# Recognizing YceD with a helical minibinder

The large ribosomal RNA subunit accumulation protein YceD, from a Bacteroidales bacterium, presented a chemically mixed site. Nonpolar side chains lay among acidic residues and exposed backbone groups, spread across helices and loops. A 68-residue minibinder had to cover the oily surfaces without depriving their polar neighbors of water or hydrogen-bonding partners.

Target sequence, possibly one domain of the protein: MSTMIIPVKNTVKGSQSFDFKVDKGFLEEFGNDFVLDVDCDVHVDEEKKGSWIEVLCKIKGTVVVECDRCLDPLPIEVDQEQLLVVRFDSDPETVEEEDDNVLILPEDQTELDLGQTVYDFICLSIPIVKVHPEGQCNPEMMARLKELEPEETPERNVPFSGLKDLLNKTNKKH

Starting binder: MSFRERLLKKMLEGFEEIGGDNPLVQRTMEALKELYKQFPNTREFINEAFKVHKEFVRELREELGLDQ

Modelled complex:
Amino acid sequence: MSTMIIPVKNTVKGSQSFDFKVDKGFLEEFGNDFVLDVDCDVHVDEEKKGSWIEVLCKIKGTVVVECDRCLDPLPIEVDQEQLLVVRFDSDPETVEEEDDNVLILPEDQTELDLGQTVYDFICLSIPIVKVHPEGQCNPEMMARLKELEPEETPERNVPFSGLKDLLNKTNKKH
Amino acid sequence: MSFRERLLKKMLEGFEEIGGDNPLVQRTMEALKELYKQFPNTREFINEAFKVHKEFVRELREELGLDQ
Repeated sequence: MSTMIIPVKNTVKGSQSFDFKVDKGFLEEFGNDFVLDVDCDVHVDEEKKGSWIEVLCKIKGTVVVECDRCLDPLPIEVDQEQLLVVRFDSDPETVEEEDDNVLILPEDQTELDLGQTVYDFICLSIPIVKVHPEGQCNPEMMARLKELEPEETPERNVPFSGLKDLLNKTNKKH
Repeated sequence: MSFRERLLKKMLEGFEEIGGDNPLVQRTMEALKELYKQFPNTREFINEAFKVHKEFVRELREELGLDQ
């Protein structure tokens, strides 16, 4: 159940700002089951530009996921800014728009729910390769991984790819 | 560009970079491409794509004998 609702159409001349919180309950409402925890602030600057509205979303905080290497919790910093353009049309279903940052609303709509949009922005900020910085993975897991390496070199610390070393181990035996 | 397209591109590029010749990576990339066709809704695609990533990690750990 989203609580990220801002007024549109009746926005006062100029600009207005809103602040929202993102917690785990918010992500669960969107069916998220891959984030362990979240604590983000969303700051929204709304500015009327004649017949359209610009909505600047600033999202800052932390998302906690599983490390792909050691499975322990891994905090990921979220710090992003996204500009939305809100336009109105008498028949929005007929408008062809492929840019998800452009929102087409009915002429009579007076509120905008940003929940889906913020959810999408947060998910897009999560790296595909999610690993702790070098040396910060769970020591017990790193010890198990070293037992699988028959004297591999230290440059096998692969901060760039994060998972490349593990993938190479799956190839060596064959 | 839609969010679905941005996520798919980001994931395929990331997997290609870490080990595009690895068979597990190739199967994962193909699964992501099929999900993209199957789920035109952005939220559904995002959720399913991250499930595929989680399965990739699970399979990698299984091949390494780390499932405990």

All structures and mutation effects described here were inferred from computational predictions, not measured. Each design was made from the running best, initially the starting binder.

## L64->E

Binder L64, in helix 3, lay against target L148, L166, K169 and T170. The complex bearing L64->E was likely about as tight as that of the running best, which was retained.

Glutamate found no steady partner. Binder I18 also lost target L163, and binder H53 lost hydrogen bonds to target D68 and K130. The contacts did not explain why these losses were tolerated.

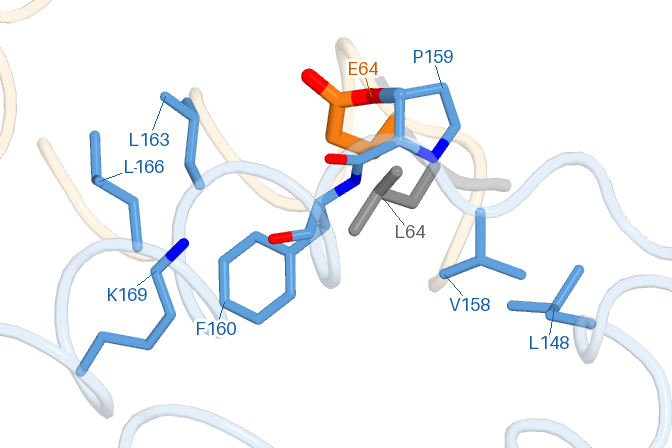
L64->E near target L148, L166 and K169, with the old side chain gray, the new one orange and target residues blue. In every panel, a dashed line is a polar contact in that particular model; only those that persist from model to model count as bonds in the text.

## F50->N

Binder F50, midway along helix 3, rested against target F34 and I126. The F50->N variant was predicted to bind far less avidly than the running best and was discarded.

The variant could not be placed on the target with confidence. A small polar amide was probably a poor substitute for a broad ring between hydrophobic neighbors.

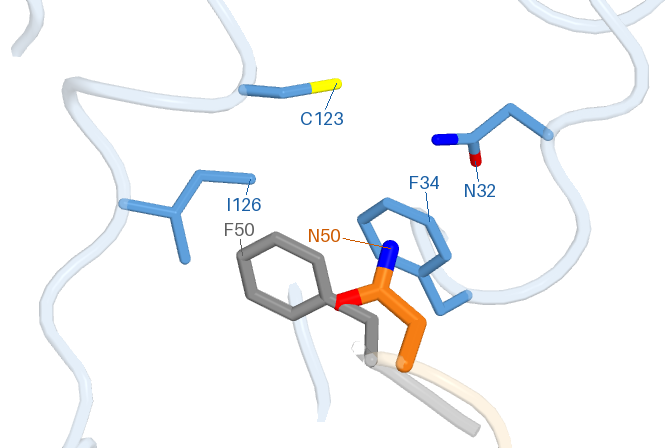
F50->N laid onto the earlier design's pose, near target F34, C123 and I126.

## F50->D

The same binder ring, beside target F34 and I126, was next replaced with aspartate. The interface after F50->D was plausibly much less stable, and phenylalanine stayed.

Again no reliable binding arrangement emerged. Burying a carboxylate is costly, but since neutral asparagine also fared badly, loss of the large nonpolar surface was the simpler explanation.

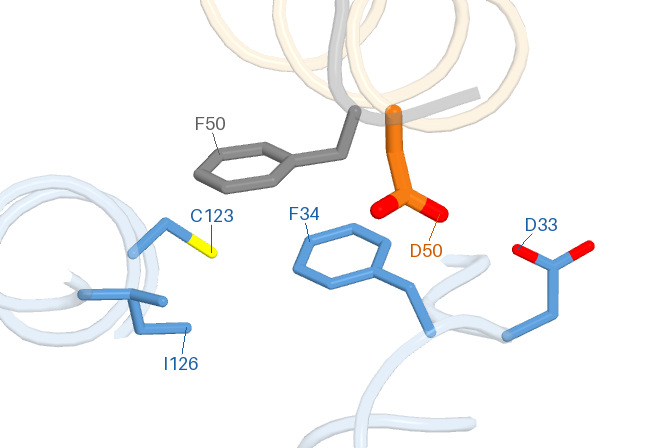
F50->D laid onto the earlier design's pose, near target D33, F34 and I126.

## R61->F

Binder R61, in helix 3, hydrogen-bonded to the backbone of target R69 and touched L71. The complex bearing R61->F was likely tighter, and this design became the running best.

The ring gave up the hydrogen bond but lay against target R69, L71 and M141, the last of which binder L66 no longer touched. Covering these largely nonpolar surfaces probably repaid the lost bond, and the mutation also removed a positive charge near a target arginine.

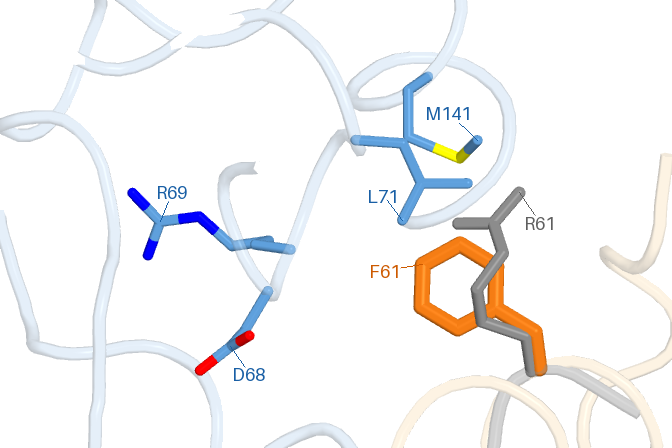
R61->F among target D68, R69, L71 and M141.

## L60->F

Binder L60, in helix 3, met the target's helical L166 and L167. The L60->F variant was expected to bind far less avidly than the running best and was dropped.

The binder shifted, and the ring touched target P159 instead. Binder K10 lost target I128, while binder I18 and N22 both lost their hold on target L167. The ring was probably too bulky for the space leucine had filled.

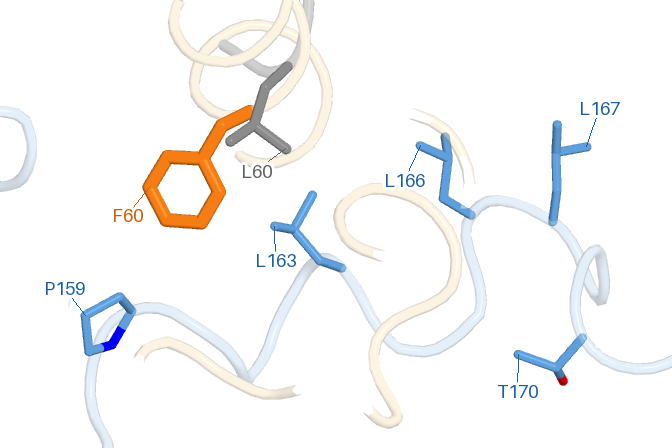
L60->F near target P159, L166 and L167.

## L66->D

Binder L66, in the C-terminal loop, leaned on target R144 and L145. The interface after L66->D was plausibly far less stable, so leucine was kept.

Aspartate made no lasting contact, despite the nearby arginine, and binder F61 exchanged target M141 for L145. This patch seemed to need nonpolar cover more than a complementary charge.

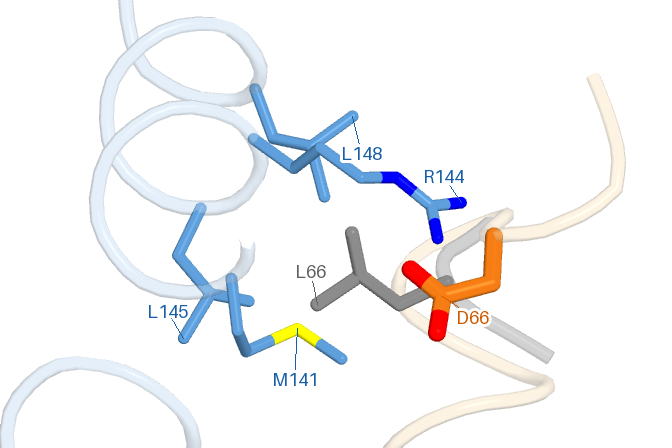
L66->D near target M141, R144, L145 and L148.

## I18->F

Binder I18, in helix 1, touched target L163 and L167. The complex bearing I18->F was likely much looser than that of the running best, and the mutation was rejected.

The ring added target F160 and K164, and binder L66 regained target M141. However, binder V25 lost target L167, and hydrogen bonds from binder N22 to target T170 and from binder H53 to the target I128 backbone disappeared. The extra bulk may have pried neighboring contacts apart.

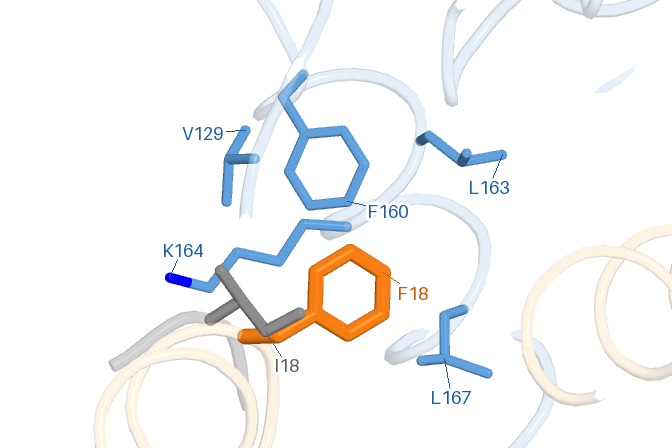
I18->F near target F160, L163, K164 and L167.

## E63->D

Binder E63, in helix 3, only grazed target T170. The E63->D variant was likely to bind about as well as the running best, which remained in place.

Aspartate settled against target T170. Shortening the side chain while keeping its charge apparently mattered little at this peripheral position.

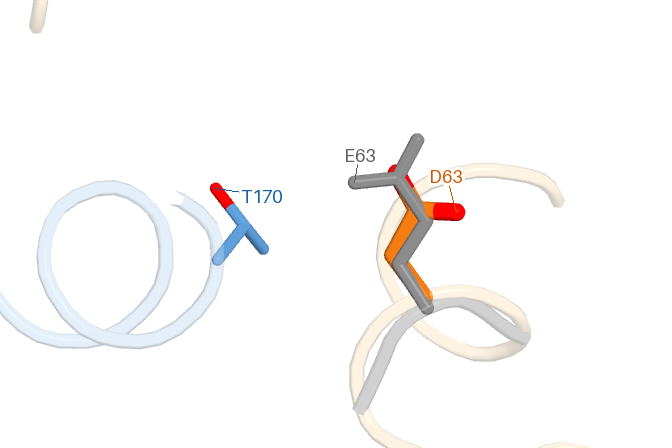
E63->D beside target T170.

## M11->F

Binder M11, in helix 1, rested on I128 in a target loop. The interface after M11->F was plausibly as stable as before, and methionine was retained.

Phenylalanine touched the same isoleucine and gained no new partner, suggesting that either hydrophobic side chain covered it adequately.

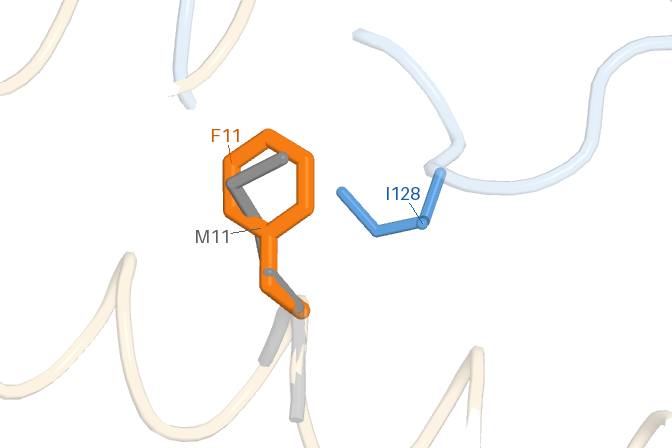
M11->F beside target I128.

## T42->K

Binder T42, in helix 3, made only glancing contact with target D120. The complex bearing T42->K was likely looser than that of the running best, and the design was set aside.

Lysine formed a salt bridge with target D120, but binder F3 lost target F121 and binder R43 lost target Q116. An ion pair must repay the cost of shedding water, and this one probably offered too little to offset the disturbed packing.

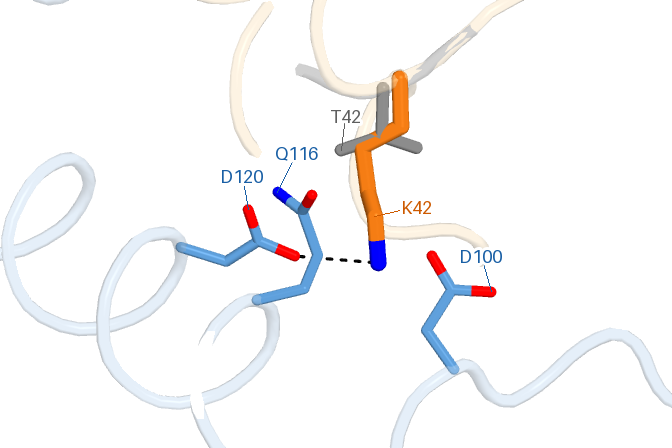
T42->K near target D100, Q116 and D120.

## S2->F

Binder S2, just before helix 1, brushed target E98 and D100. The S2->F variant was predicted to bind far less avidly than the running best, so serine remained.

The ring lay against target D100, which binder F3 ceased to touch. A large hydrophobic group probably suited this acidic loop poorly and displaced its neighbor.

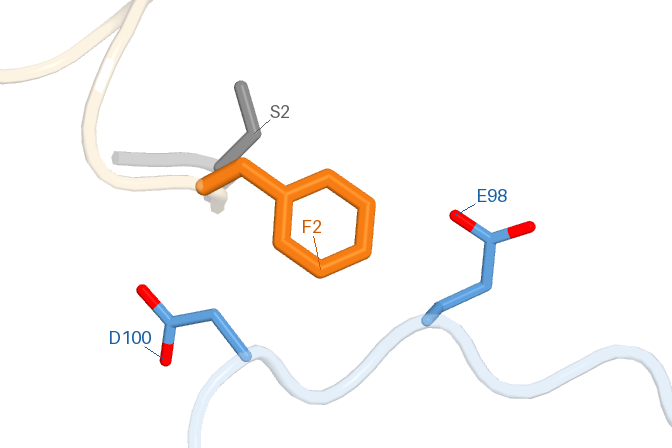
S2->F beside target E98 and D100.

## L66->K

Binder L66, against target R144 and L145, was this time given a positive charge. The interface after L66->K was plausibly less stable, and the running best was unchanged.

Lysine held no persistent contact, although binder E63 moved onto target T170. With both charges disfavored, lost hydrophobic contact was the likely common cause.

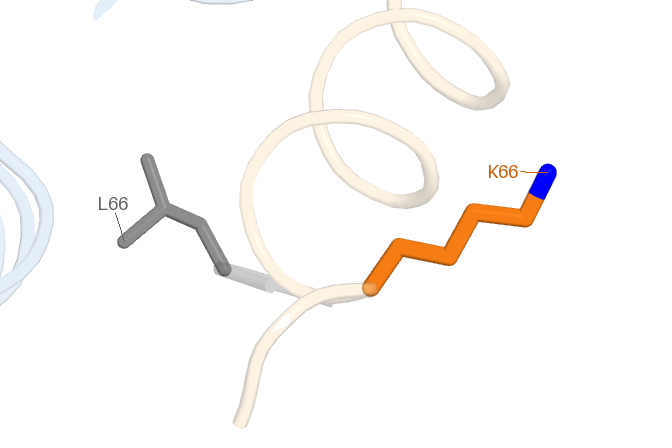
L66->K with the old binder laid onto the new pose, where no target residue is close enough to be drawn.

## R43->I

Binder R43, in helix 3, lay against target F30, Q116 and Y119. The complex bearing R43->I was likely tighter, and this design became the running best, carrying F61 with it.

Isoleucine kept the same partners, and binder E63 gained contact with target T170. A compact hydrocarbon probably suited the two aromatic rings better than a flexible, strongly hydrated arginine.

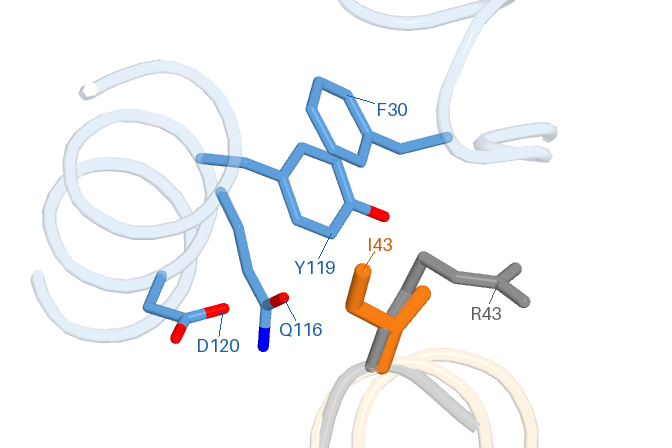
R43->I near target F30, Q116 and Y119.

## I18->L

Binder I18 now touched target V129, L163 and L167. The I18->L variant was expected to bind about as well as the running best, and isoleucine stayed.

Leucine traded target V129 for K164, while binder M1 gained a backbone hydrogen bond with target D100. Considered alongside phenylalanine, this suggested that size mattered more than branching at position 18.

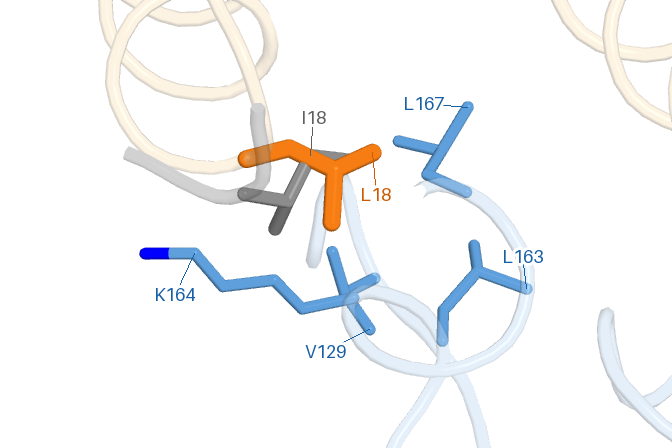
I18->L near target V129, L163, K164 and L167.

## M1->Q/F3->I

Binder M1 skimmed target E98, D99 and D100. Binder F3, in helix 1, touched target D100, D120 and L124, and its backbone hydrogen-bonded to D100. The interface after M1->Q/F3->I was plausibly more stable, and both mutations were kept.

Binder Q1 formed backbone-to-backbone hydrogen bonds with target E98 and D100, while binder I3 preserved the old contacts and added target F121. The binder L66 backbone also gained a hydrogen bond to target R144. The N-terminus may have fitted the acidic loop more closely, but neither mutation was tested alone, so neither could be credited.

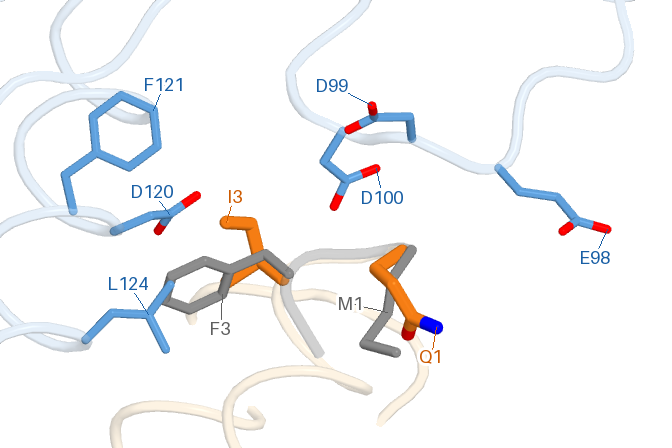
M1->Q/F3->I near target E98, D100, F121 and L124.

## What the predictions favored

The best design overall combined M1->Q/F3->I/R43->I/R61->F and was predicted to bind far better than the starting binder.

Final binder: QSIRERLLKKMLEGFEEIGGDNPLVQRTMEALKELYKQFPNTIEFINEAFKVHKEFVRELFEELGLDQ

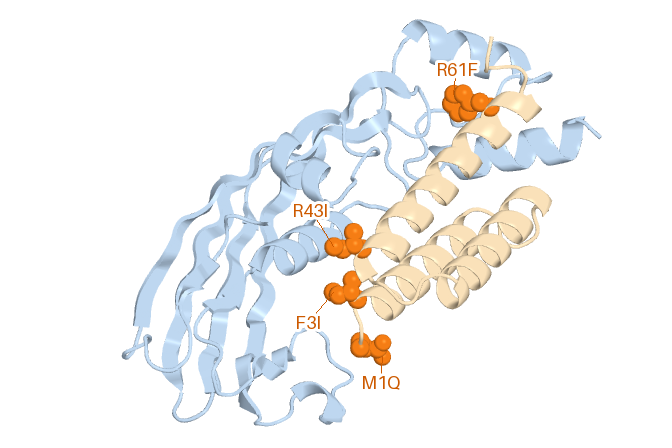
The final complex, with the target pale blue, the binder pale orange and the side chains that differ from the start as orange spheres.

The predictions favored hydrophobic side chains matched to the available space. On the binder, these were phenylalanine at 50 against target F34 and I126, phenylalanine at 61 against L71 and M141, and isoleucine at 43 against F30 and Y119. Leucine suited binder positions 60 and 66, and either isoleucine or leucine suited 18, all facing the target's C-terminal helices. Binder positions 11, 63 and 64 tolerated the substitutions tried.

Modelled hydrogen bonds complemented this packing, notably from binder K10, N47 and H53 to the target backbone. The binder's Q1, S2 and I3 met the acidic loop through their own main chain.

The predictions argued against small polar residues at binder position 50, either charge at 66, and phenylalanine at 2, 18 or 60. They also disfavored lysine at 42, where a new salt bridge came with lost packing nearby.